Nanobody mutants against the flagellar secretion chaperone FliS

Target, FliS from Rhodospirillales: MIHSQQASAAYRAATMTVPPLHAVVMLYDGVLVRVRNAAAAAERGDWDRQSDEISRAVDLLRGLLAALDFERGGDVAMRLRQTYQANIRALLRSTREAQAVAMCAKIEDGLRQLRNAWAEIAGMPESQPNRMVDPA

Starting nanobody, numbered sequentially rather than by an antibody scheme: QVQLVESGGGLVQAGGSLRLSCAASGFISDIFAMNWFRRAPGKEREFVAAISLFRDSTFYTDSVQGRFTISRDHAKNTVSLQMNSLRPEDTAVYYCAALTVRRGRISDYWGQGTRVTVSA

Predicted structure:
């Protein structure tokens, strides 16, 4: 469970121009869009696009990793690091895989739950699966 | 690497409206959020509004909720802030800011600011 004070302390405020938790939610939304695009590409056999979307999702997760403040965030920041690293490994493993659609769906579901937990703490609306807009 | 140019500031009477624009150029594909901040004389910069470039989702500081609307034009790589029902308290220099991520590094970029003065 992520408490509001621990959640706020997990990220570096000085590296963000918006409230830190709003930026975190927006980065998650970027990851979720890329993962959905990767699944869609895999479903139609467009493996070059699938690989590209996975790479973009991984880059966004690495941004979340780089934003962590382990000194102030302590145990929460350490757990988040493990989570982001596990998701990065899972996304890379899904690249050009026959089961990529199912693998991406599971990753998307887990990250959406985390995204909505952050959004609740930040006072932002929940993300619904059928309302995402592809920015590319 | 990202350049931001604000426009649309000026003098307006209380109760009036103004539309600010922010044009982005350079390595704009790395932008994940666009924001407006403002700085009133003698005060620290404060967050006003943001828009996610992945979902077009928006959020606002409480004092502008319902009066200001942030939106974007995908074709022109611009973000706008429609400011309605303006009050003297909205007088500030308004800054556009972009958040980028590239190779795992989060960076921010700022425009020069545009002045908004709301007279009684």
């Amino acid at each position: 469970m992520i408490h509001s004070q621990q959640a706020s302390a997990a990220y570096r405020a000085a590296t963000m121009t918006v409230p830190p938790l709003h930026a975190v939610v927006m980065l998650y939304d970027g990851v979720l869009v890329r993962v959905r695009n990767a699944a869609a590409a895999a479903e139609r056999g467009d493996w070059d696009r699938q690989s590209d979307e996975i790479s973009r999702a991984v880059d966004l997760l690495r941004g979340l990793l780089a934003a962590l403040d382990f000194e102030r965030g302590g145990d929460v920041a350490m757990r988040l690091r493990q989570t982001y690293q596990a998701n990065i490994r899972a996304l890379l493993r899904s690249t050009r895989e026959a089961q990529a659609v199912a693998m991406c769906a599971k990753i998307e579901d887990g990250l959406r739950q985390l995204r909505n937990a952050w959004a609740e703490i930040a006072g932002m609306p929940e993300s619904q699966p059928n309302r995402m807009v592809d920015p590319a | 690497q990202v350049q931001l140019v604000e426009s649309g500031g000026g003098l307006v009477q209380a109760g009036g409206s103004l539309r600010l624009s922010c044009a982005a150029s350079g390595f704009i594909s790395d932008i994940f959020a666009m924001n407006w901040f403002r700085r009133a004389p003698g005060k620290e910069r404060e967050f006003v509004a943001a828009i996610s470039l992945f979902r077009d989702s928006t959020f606002y500081t409480d004092s502008v909720q319902g009066r200001f609307t942030i939106s974007r034009d995908h074709a022109k790589n611009t973000v706008s802030l429609q400011m309605n029902s303006l009050r003297p308290e909205d007088t500030a220099v308004y800054y556009c800011a972009a958040l980028t991520v590239r190779r795992g590094r989060i960076s921010d970029y700022w425009g020069q600011g545009t002045r908004v003065t709301v007279s009684a």

All structures and binding changes described here were predicted computationally, and none was measured in the lab.

1. I106G removed the side chain of the nanobody's Ile106, a CDR3 residue that rested against Gly63 in a FliS helix. Compared with the starting design, which served as the first baseline, the mutation was predicted to be strongly deleterious. The mutant could not be placed on the target with confidence. A helical glycine leaves a shallow patch that a branched hydrophobic side chain can cover, so losing that cover probably mattered, as may the added flexibility of the loop. Ile106 stayed.

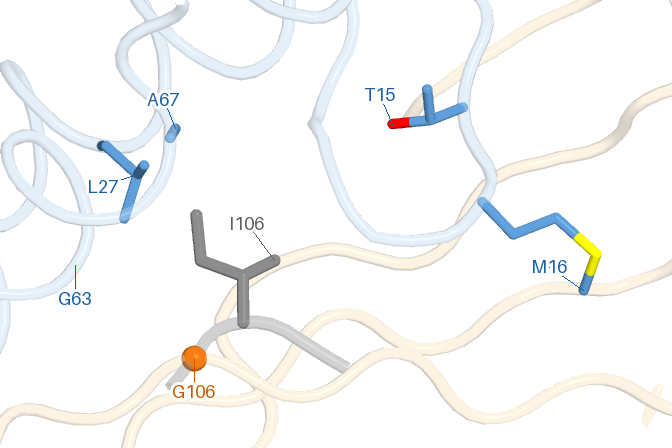
I106G near FliS Leu27, Gly63 and Ala67, with the old side chain in gray, the new residue in orange and target residues in blue. The close-ups each come from a single predicted structure, whose polar contacts are dashed; the discussion ignores those that don't recur across predictions.

2. S29D put an acidic side chain in CDR1, where Ser29 had no consistent contact with FliS. The predicted effect was positive, and this mutant became the baseline. Asp29 did not engage the target either, so direct contacts do not explain the gain. An effect on loop shape or longer-range electrostatics is possible.

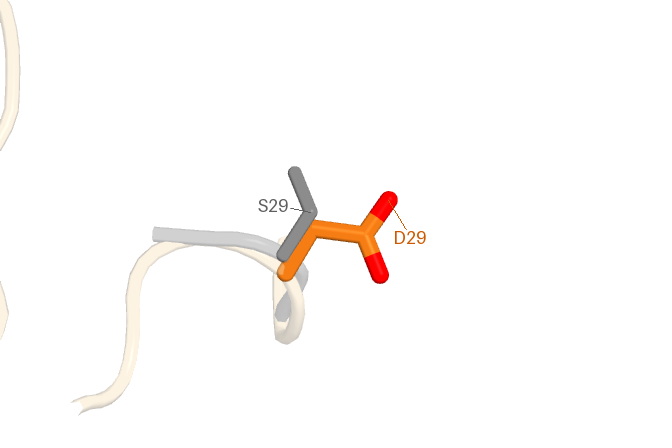
S29D on the nanobody, with no FliS residue near enough to be drawn.

3. I106D placed a carboxylate at CDR3 position 106, where the isoleucine now lay against both Leu27 and Gly63 of FliS. It was predicted to destabilize the complex severely and was not kept. No reliable binding mode emerged. Aspartate is costly to strip of water, and neither target residue offers a compensating charge. Together with I106G, this suggested a need for nonpolar bulk here.

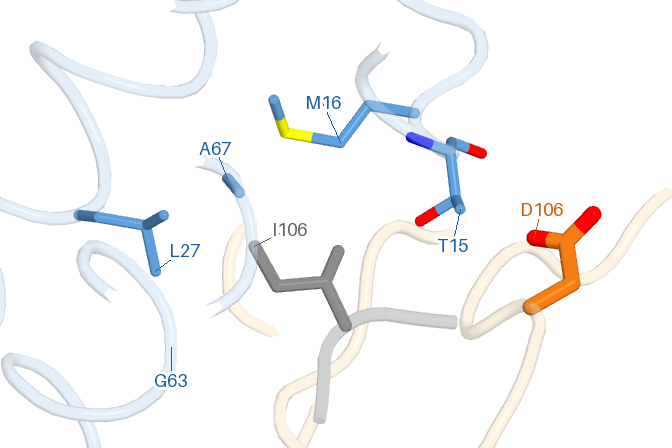
I106D superimposed on the baseline pose, beside FliS Leu27, Gly63 and Ala67.

4. F59Q exchanged an aromatic ring for a flexible amide in CDR2, where Phe59 packed against the target's His22. The predicted effect was strongly negative, leaving the baseline unchanged. The mutant's position on FliS was too uncertain to assign contacts. Glutamine probably could not replace the broad, flat surface that the ring presented to the histidine.

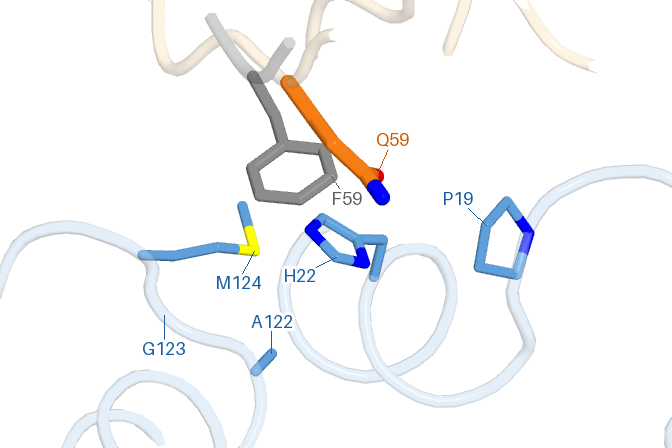
F59Q with FliS Pro19, His22 and Met124 nearby.

5. L53W enlarged a CDR2 residue, Leu53, that made no persistent contact with the target. The mutation was predicted to be beneficial and was carried forward with S29D. Trp53 also stayed clear of FliS, but its neighbor Phe54 picked up the target's Val33 and lost contact with Leu60. The tryptophan may therefore have acted indirectly, by adjusting how the loop presented Phe54.

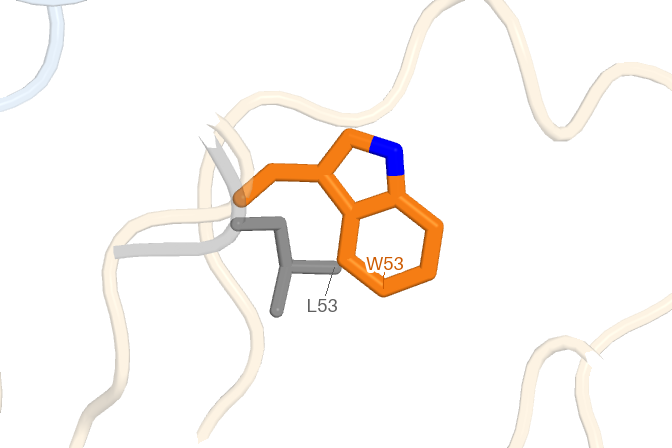
L53W on the nanobody, with no target residue close enough to show.

6. A33F added a phenyl ring to CDR1 at Ala33, whose methyl group only grazed FliS Met26. This was predicted to be highly deleterious, so alanine was retained. There was no dependable model of the bound mutant. The likeliest explanation is crowding, since a light contact does not mean that there is room for a much larger side chain.

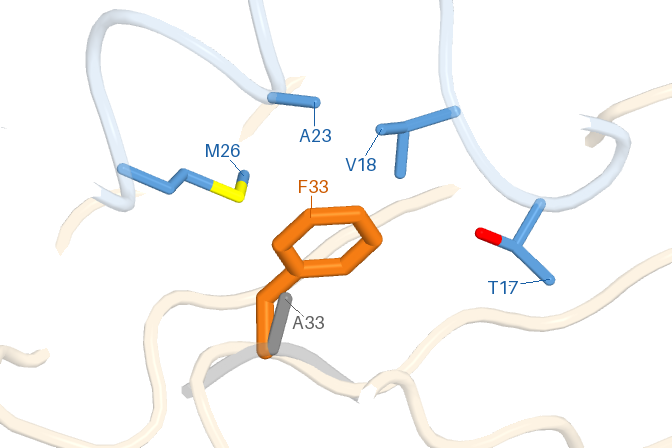
A33F overlaid on the baseline pose, with FliS Thr17, Val18, Ala23 and Met26.

7. S52G took away the small polar side chain of Ser52 in CDR2, which sat against the target's Met26. It was predicted to stabilize the complex, making S29D/S52G/L53W the baseline. Gly52 only brushed Met26, but elsewhere the nanobody's Phe32 reached FliS Ala23 and its Ala50 reached FliS Val18. Its Phe59 lost contacts with the target's Met26 and Met124. Removing the side chain may have let the surrounding surface settle more closely, or allowed a backbone conformation that serine disfavors.

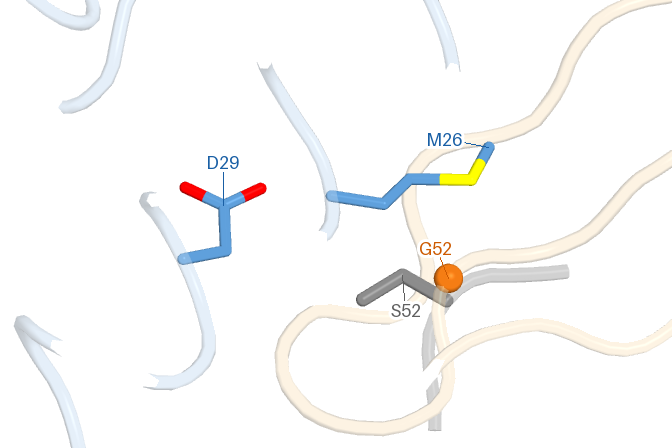
S52G next to FliS Met26 and Asp29.

8. F59Y added a hydroxyl to the nanobody's Phe59, which in this baseline touched FliS Pro19 and His22. The mutation was predicted to be neutral and was not adopted. Tyr59 kept the same partners. Set beside F59Q, this suggested that the aromatic ring was the useful feature and that a polar group at its tip made little difference.

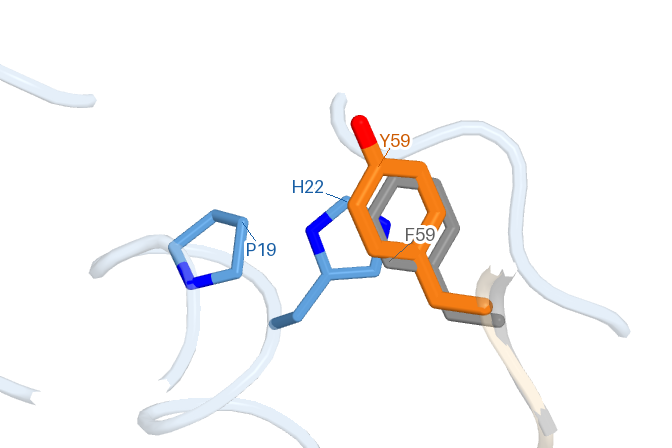
F59Y alongside FliS Pro19 and His22.

9. A50L lengthened the side chain of Ala50 in CDR2, which was in contact with the target's Val18. The predicted effect was negative, and the baseline stood. The nanobody adopted a different binding mode, with Leu50 against FliS Arg62 and Ala66. Although leucine suits valine chemically, it probably did not fit the space available in the original arrangement.

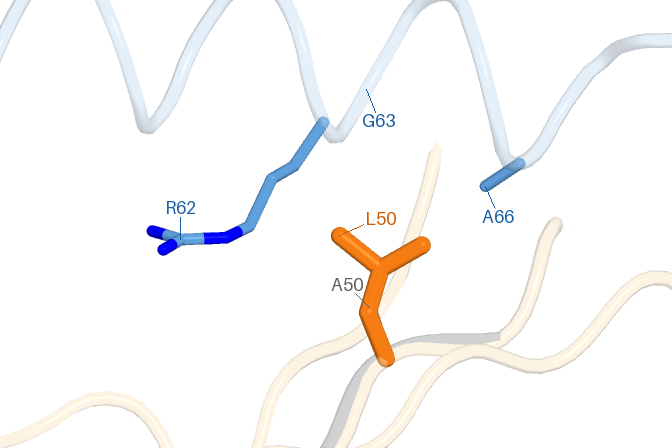
A50L with the baseline nanobody laid onto the mutant's pose, near FliS Arg62, Gly63 and Ala66.

10. G52N introduced an amide side chain where the nanobody's Gly52 made only glancing contact with FliS Met26. It was predicted to be deleterious and was dropped. Asn52 packed against Met26 and formed a hydrogen bond to the target's Asp29. However, the nanobody's Ala50 and Leu99 came away from FliS Val18, and its Trp110 from FliS Thr17. The local gains apparently did not make up for the poorer fit against that target loop.

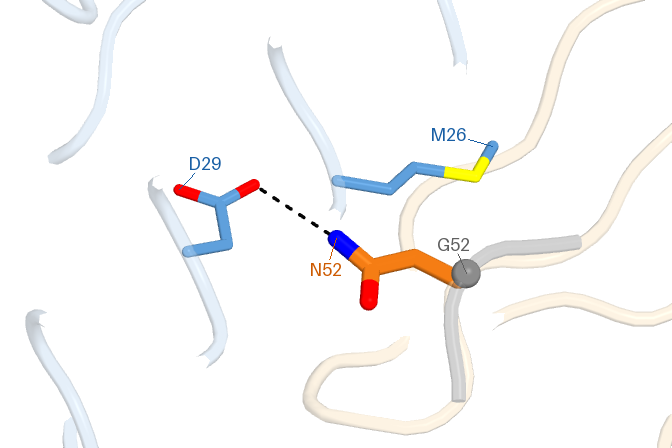
G52N beside Met26 and Asp29 of FliS.

11. G52W put the largest side chain at the same CDR2 position, just at the edge of FliS Met26. The mutation was predicted to destabilize the complex greatly, and Gly52 remained. No trustworthy placement of the nanobody resulted. With glycine ahead of both serine and asparagine, and tryptophan far behind, the simplest reading is that this spot had very little room.

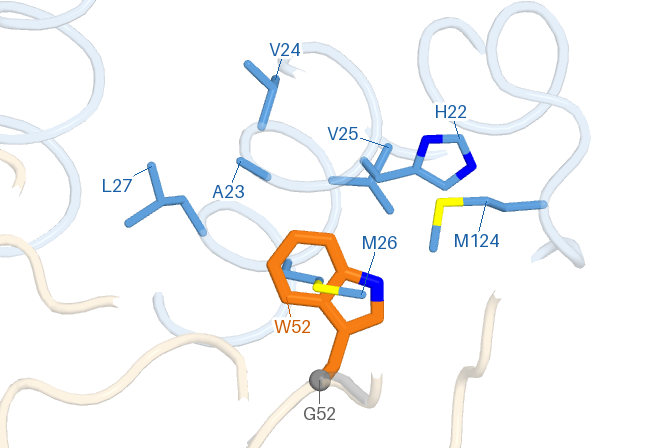
G52W superimposed on the baseline pose, with FliS His22 through Leu27 and Met124.

12. N35Q extended Asn35 of CDR1 by one methylene. The asparagine hydrogen-bonded to FliS Thr17 and lay against Val18. Predicted binding was essentially unchanged, so the baseline kept Asn35. Gln35 still touched Val18 and now directed its hydrogen bond to that residue's backbone. Either amide seemed able to find a polar partner on this target loop.

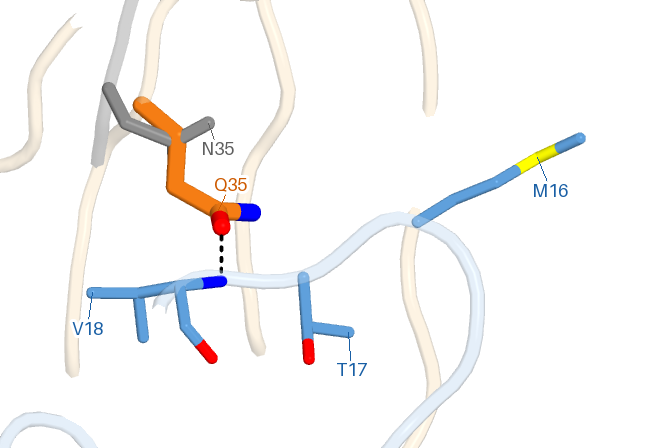
N35Q with FliS Met16, Thr17 and Val18.

13. D108G removed the carboxylate side chain of Asp108 in CDR3, which made only marginal contact with the target's Thr17. The predicted effect was negative, and the mutation was discarded. Gly108 had no lasting contact with FliS. So small a loss hardly explains the result, and glycine may instead have loosened CDR3 or removed a helpful charge.

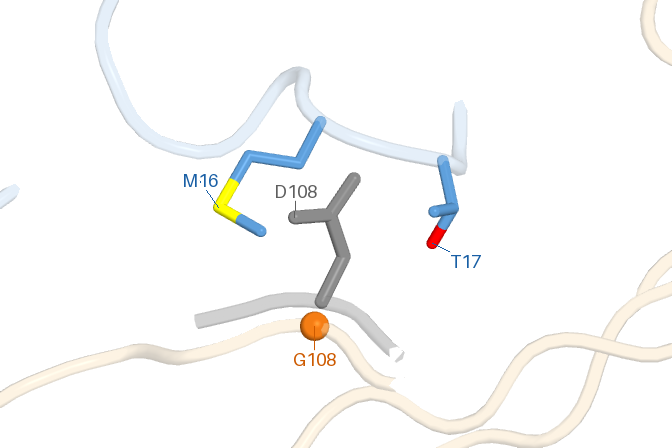
D108G near FliS Met16 and Thr17.

14. I51M replaced the branched Ile51 of CDR2, which skimmed FliS Met26, with an unbranched hydrophobic residue. This was predicted to be neutral, and isoleucine stayed. Met51 touched the target's Met26 just as lightly. This position usually faces the nanobody's own core, where methionine could plausibly do the same job.

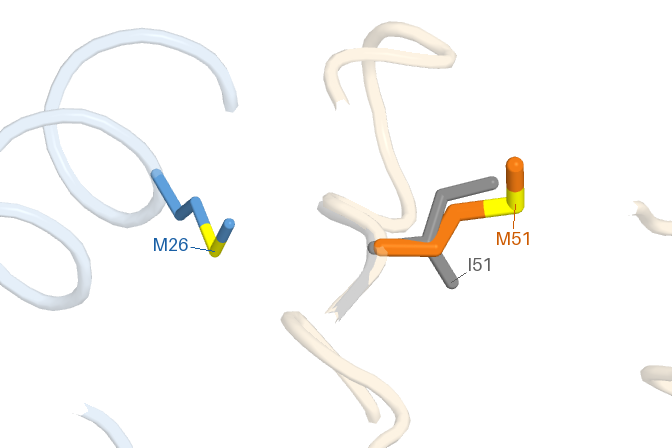
I51M next to FliS Met26.

15. I51P changed the same isoleucine, with its faint contact to FliS Met26, to proline. The mutation was predicted to be strongly deleterious and was not carried forward. Pro51 had no regular target contact, and the nanobody shifted. Its Phe32, Ala33 and Phe37 gained contacts with FliS Leu60, Met26 and Val18, respectively, while its Phe32, Ala50 and Phe54 lost those with FliS Ala23, Val18 and Gly30. Proline restricts the backbone and lacks an amide hydrogen, so it probably distorted the strand leading into the CDR2 loop.

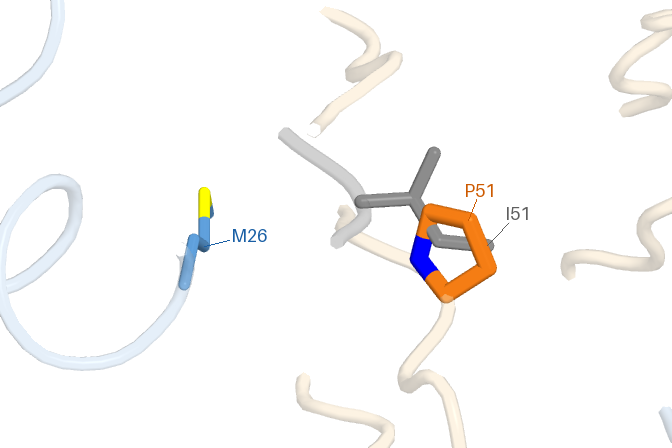
I51P shown with FliS Met26.

16. G104W added an indole to CDR3 at Gly104, whose backbone hydrogen-bonded to the target's Asp59. It was predicted to destabilize the complex, so the baseline held. Trp104 leaned on FliS Arg62 instead of bonding to Asp59. The neighboring Arg103 also lost its backbone hydrogen bond to Asp59, and the nanobody's Ala50 left FliS Val18. The new packing seemed a poor trade for those interactions.

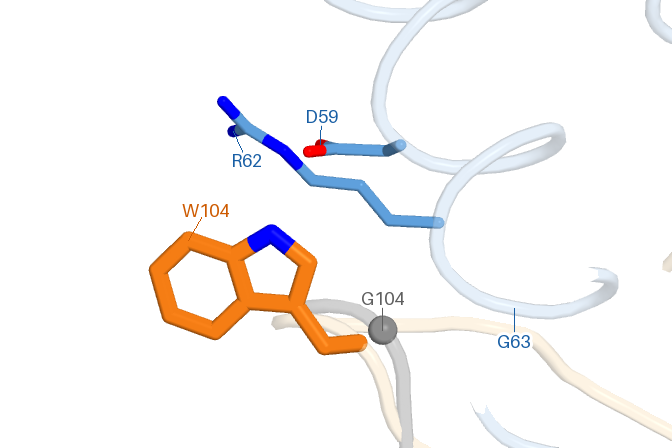
G104W near FliS Asp59, Arg62 and Gly63.

17. G104T placed a smaller, beta-branched side chain at that glycine, the backbone partner of FliS Asp59. The predicted effect was negative here too, and glycine was retained. Thr104 touched the target's Arg62, the nanobody shifted, and the backbone bonds from positions 103 and 104 to Asp59 disappeared. Its Arg55 also lost contact with FliS Ser127. Since two very different side chains broke the same bonds, the loop probably relied on glycine's small size or backbone freedom.

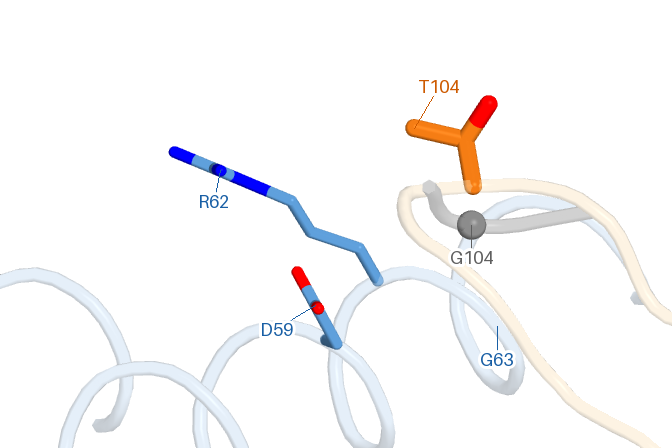
G104T near FliS Asp59, Arg62 and Gly63.

The best design in the series was S29D/S52G/L53W. Its predicted binding was far better than that of the starting nanobody, although the modelled interface was only moderately confident.

Final sequence: QVQLVESGGGLVQAGGSLRLSCAASGFIDDIFAMNWFRRAPGKEREFVAAIGWFRDSTFYTDSVQGRFTISRDHAKNTVSLQMNSLRPEDTAVYYCAALTVRRGRISDYWGQGTRVTVSA

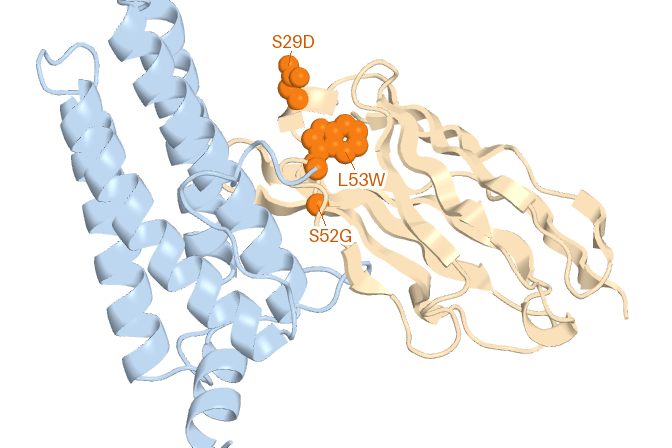
The whole final complex, with FliS in pale blue, the nanobody in pale orange and the S29D/S52G/L53W positions as orange spheres.

Overall, the predictions favored a binder that covers the FliS helices with aromatic and aliphatic side chains. In the final model, the nanobody's Phe32 lay on the target's Ala23, Met26 and Leu27, its Phe54 on Asp29, Gly30, Val33 and Leu60, and its Val101 on Leu27 and Leu60, although none of these nanobody residues was varied. Position 59 favored an aromatic ring, either phenylalanine or tyrosine, against FliS Pro19 and His22. Isoleucine at 106 was much preferred to glycine or aspartate, even though it was not among the final model's consistent contacts.

Hydrogen bonds complemented this packing. The target's Thr17 and Val18 were met by an amide at nanobody position 35, together with Phe37, Ala50, Leu99 and Trp110. FliS Asp59 was held by the CDR3 backbone at Arg103 and Gly104, with glycine favored at the latter. The predictions also preferred Asp29, Trp53 and Asp108 in the nanobody, despite little or no direct contact with the target.

The changes to avoid, by these predictions, were added bulk at nanobody positions 33, 50, 52 and 104, proline at 51, and the loss of nonpolar surface at 59 or 106. Small residues facing FliS Val18 and Met26 appeared to let the rest of the interface fit, and a new local contact was not worth the loss of existing ones at Thr17, Val18 or Asp59.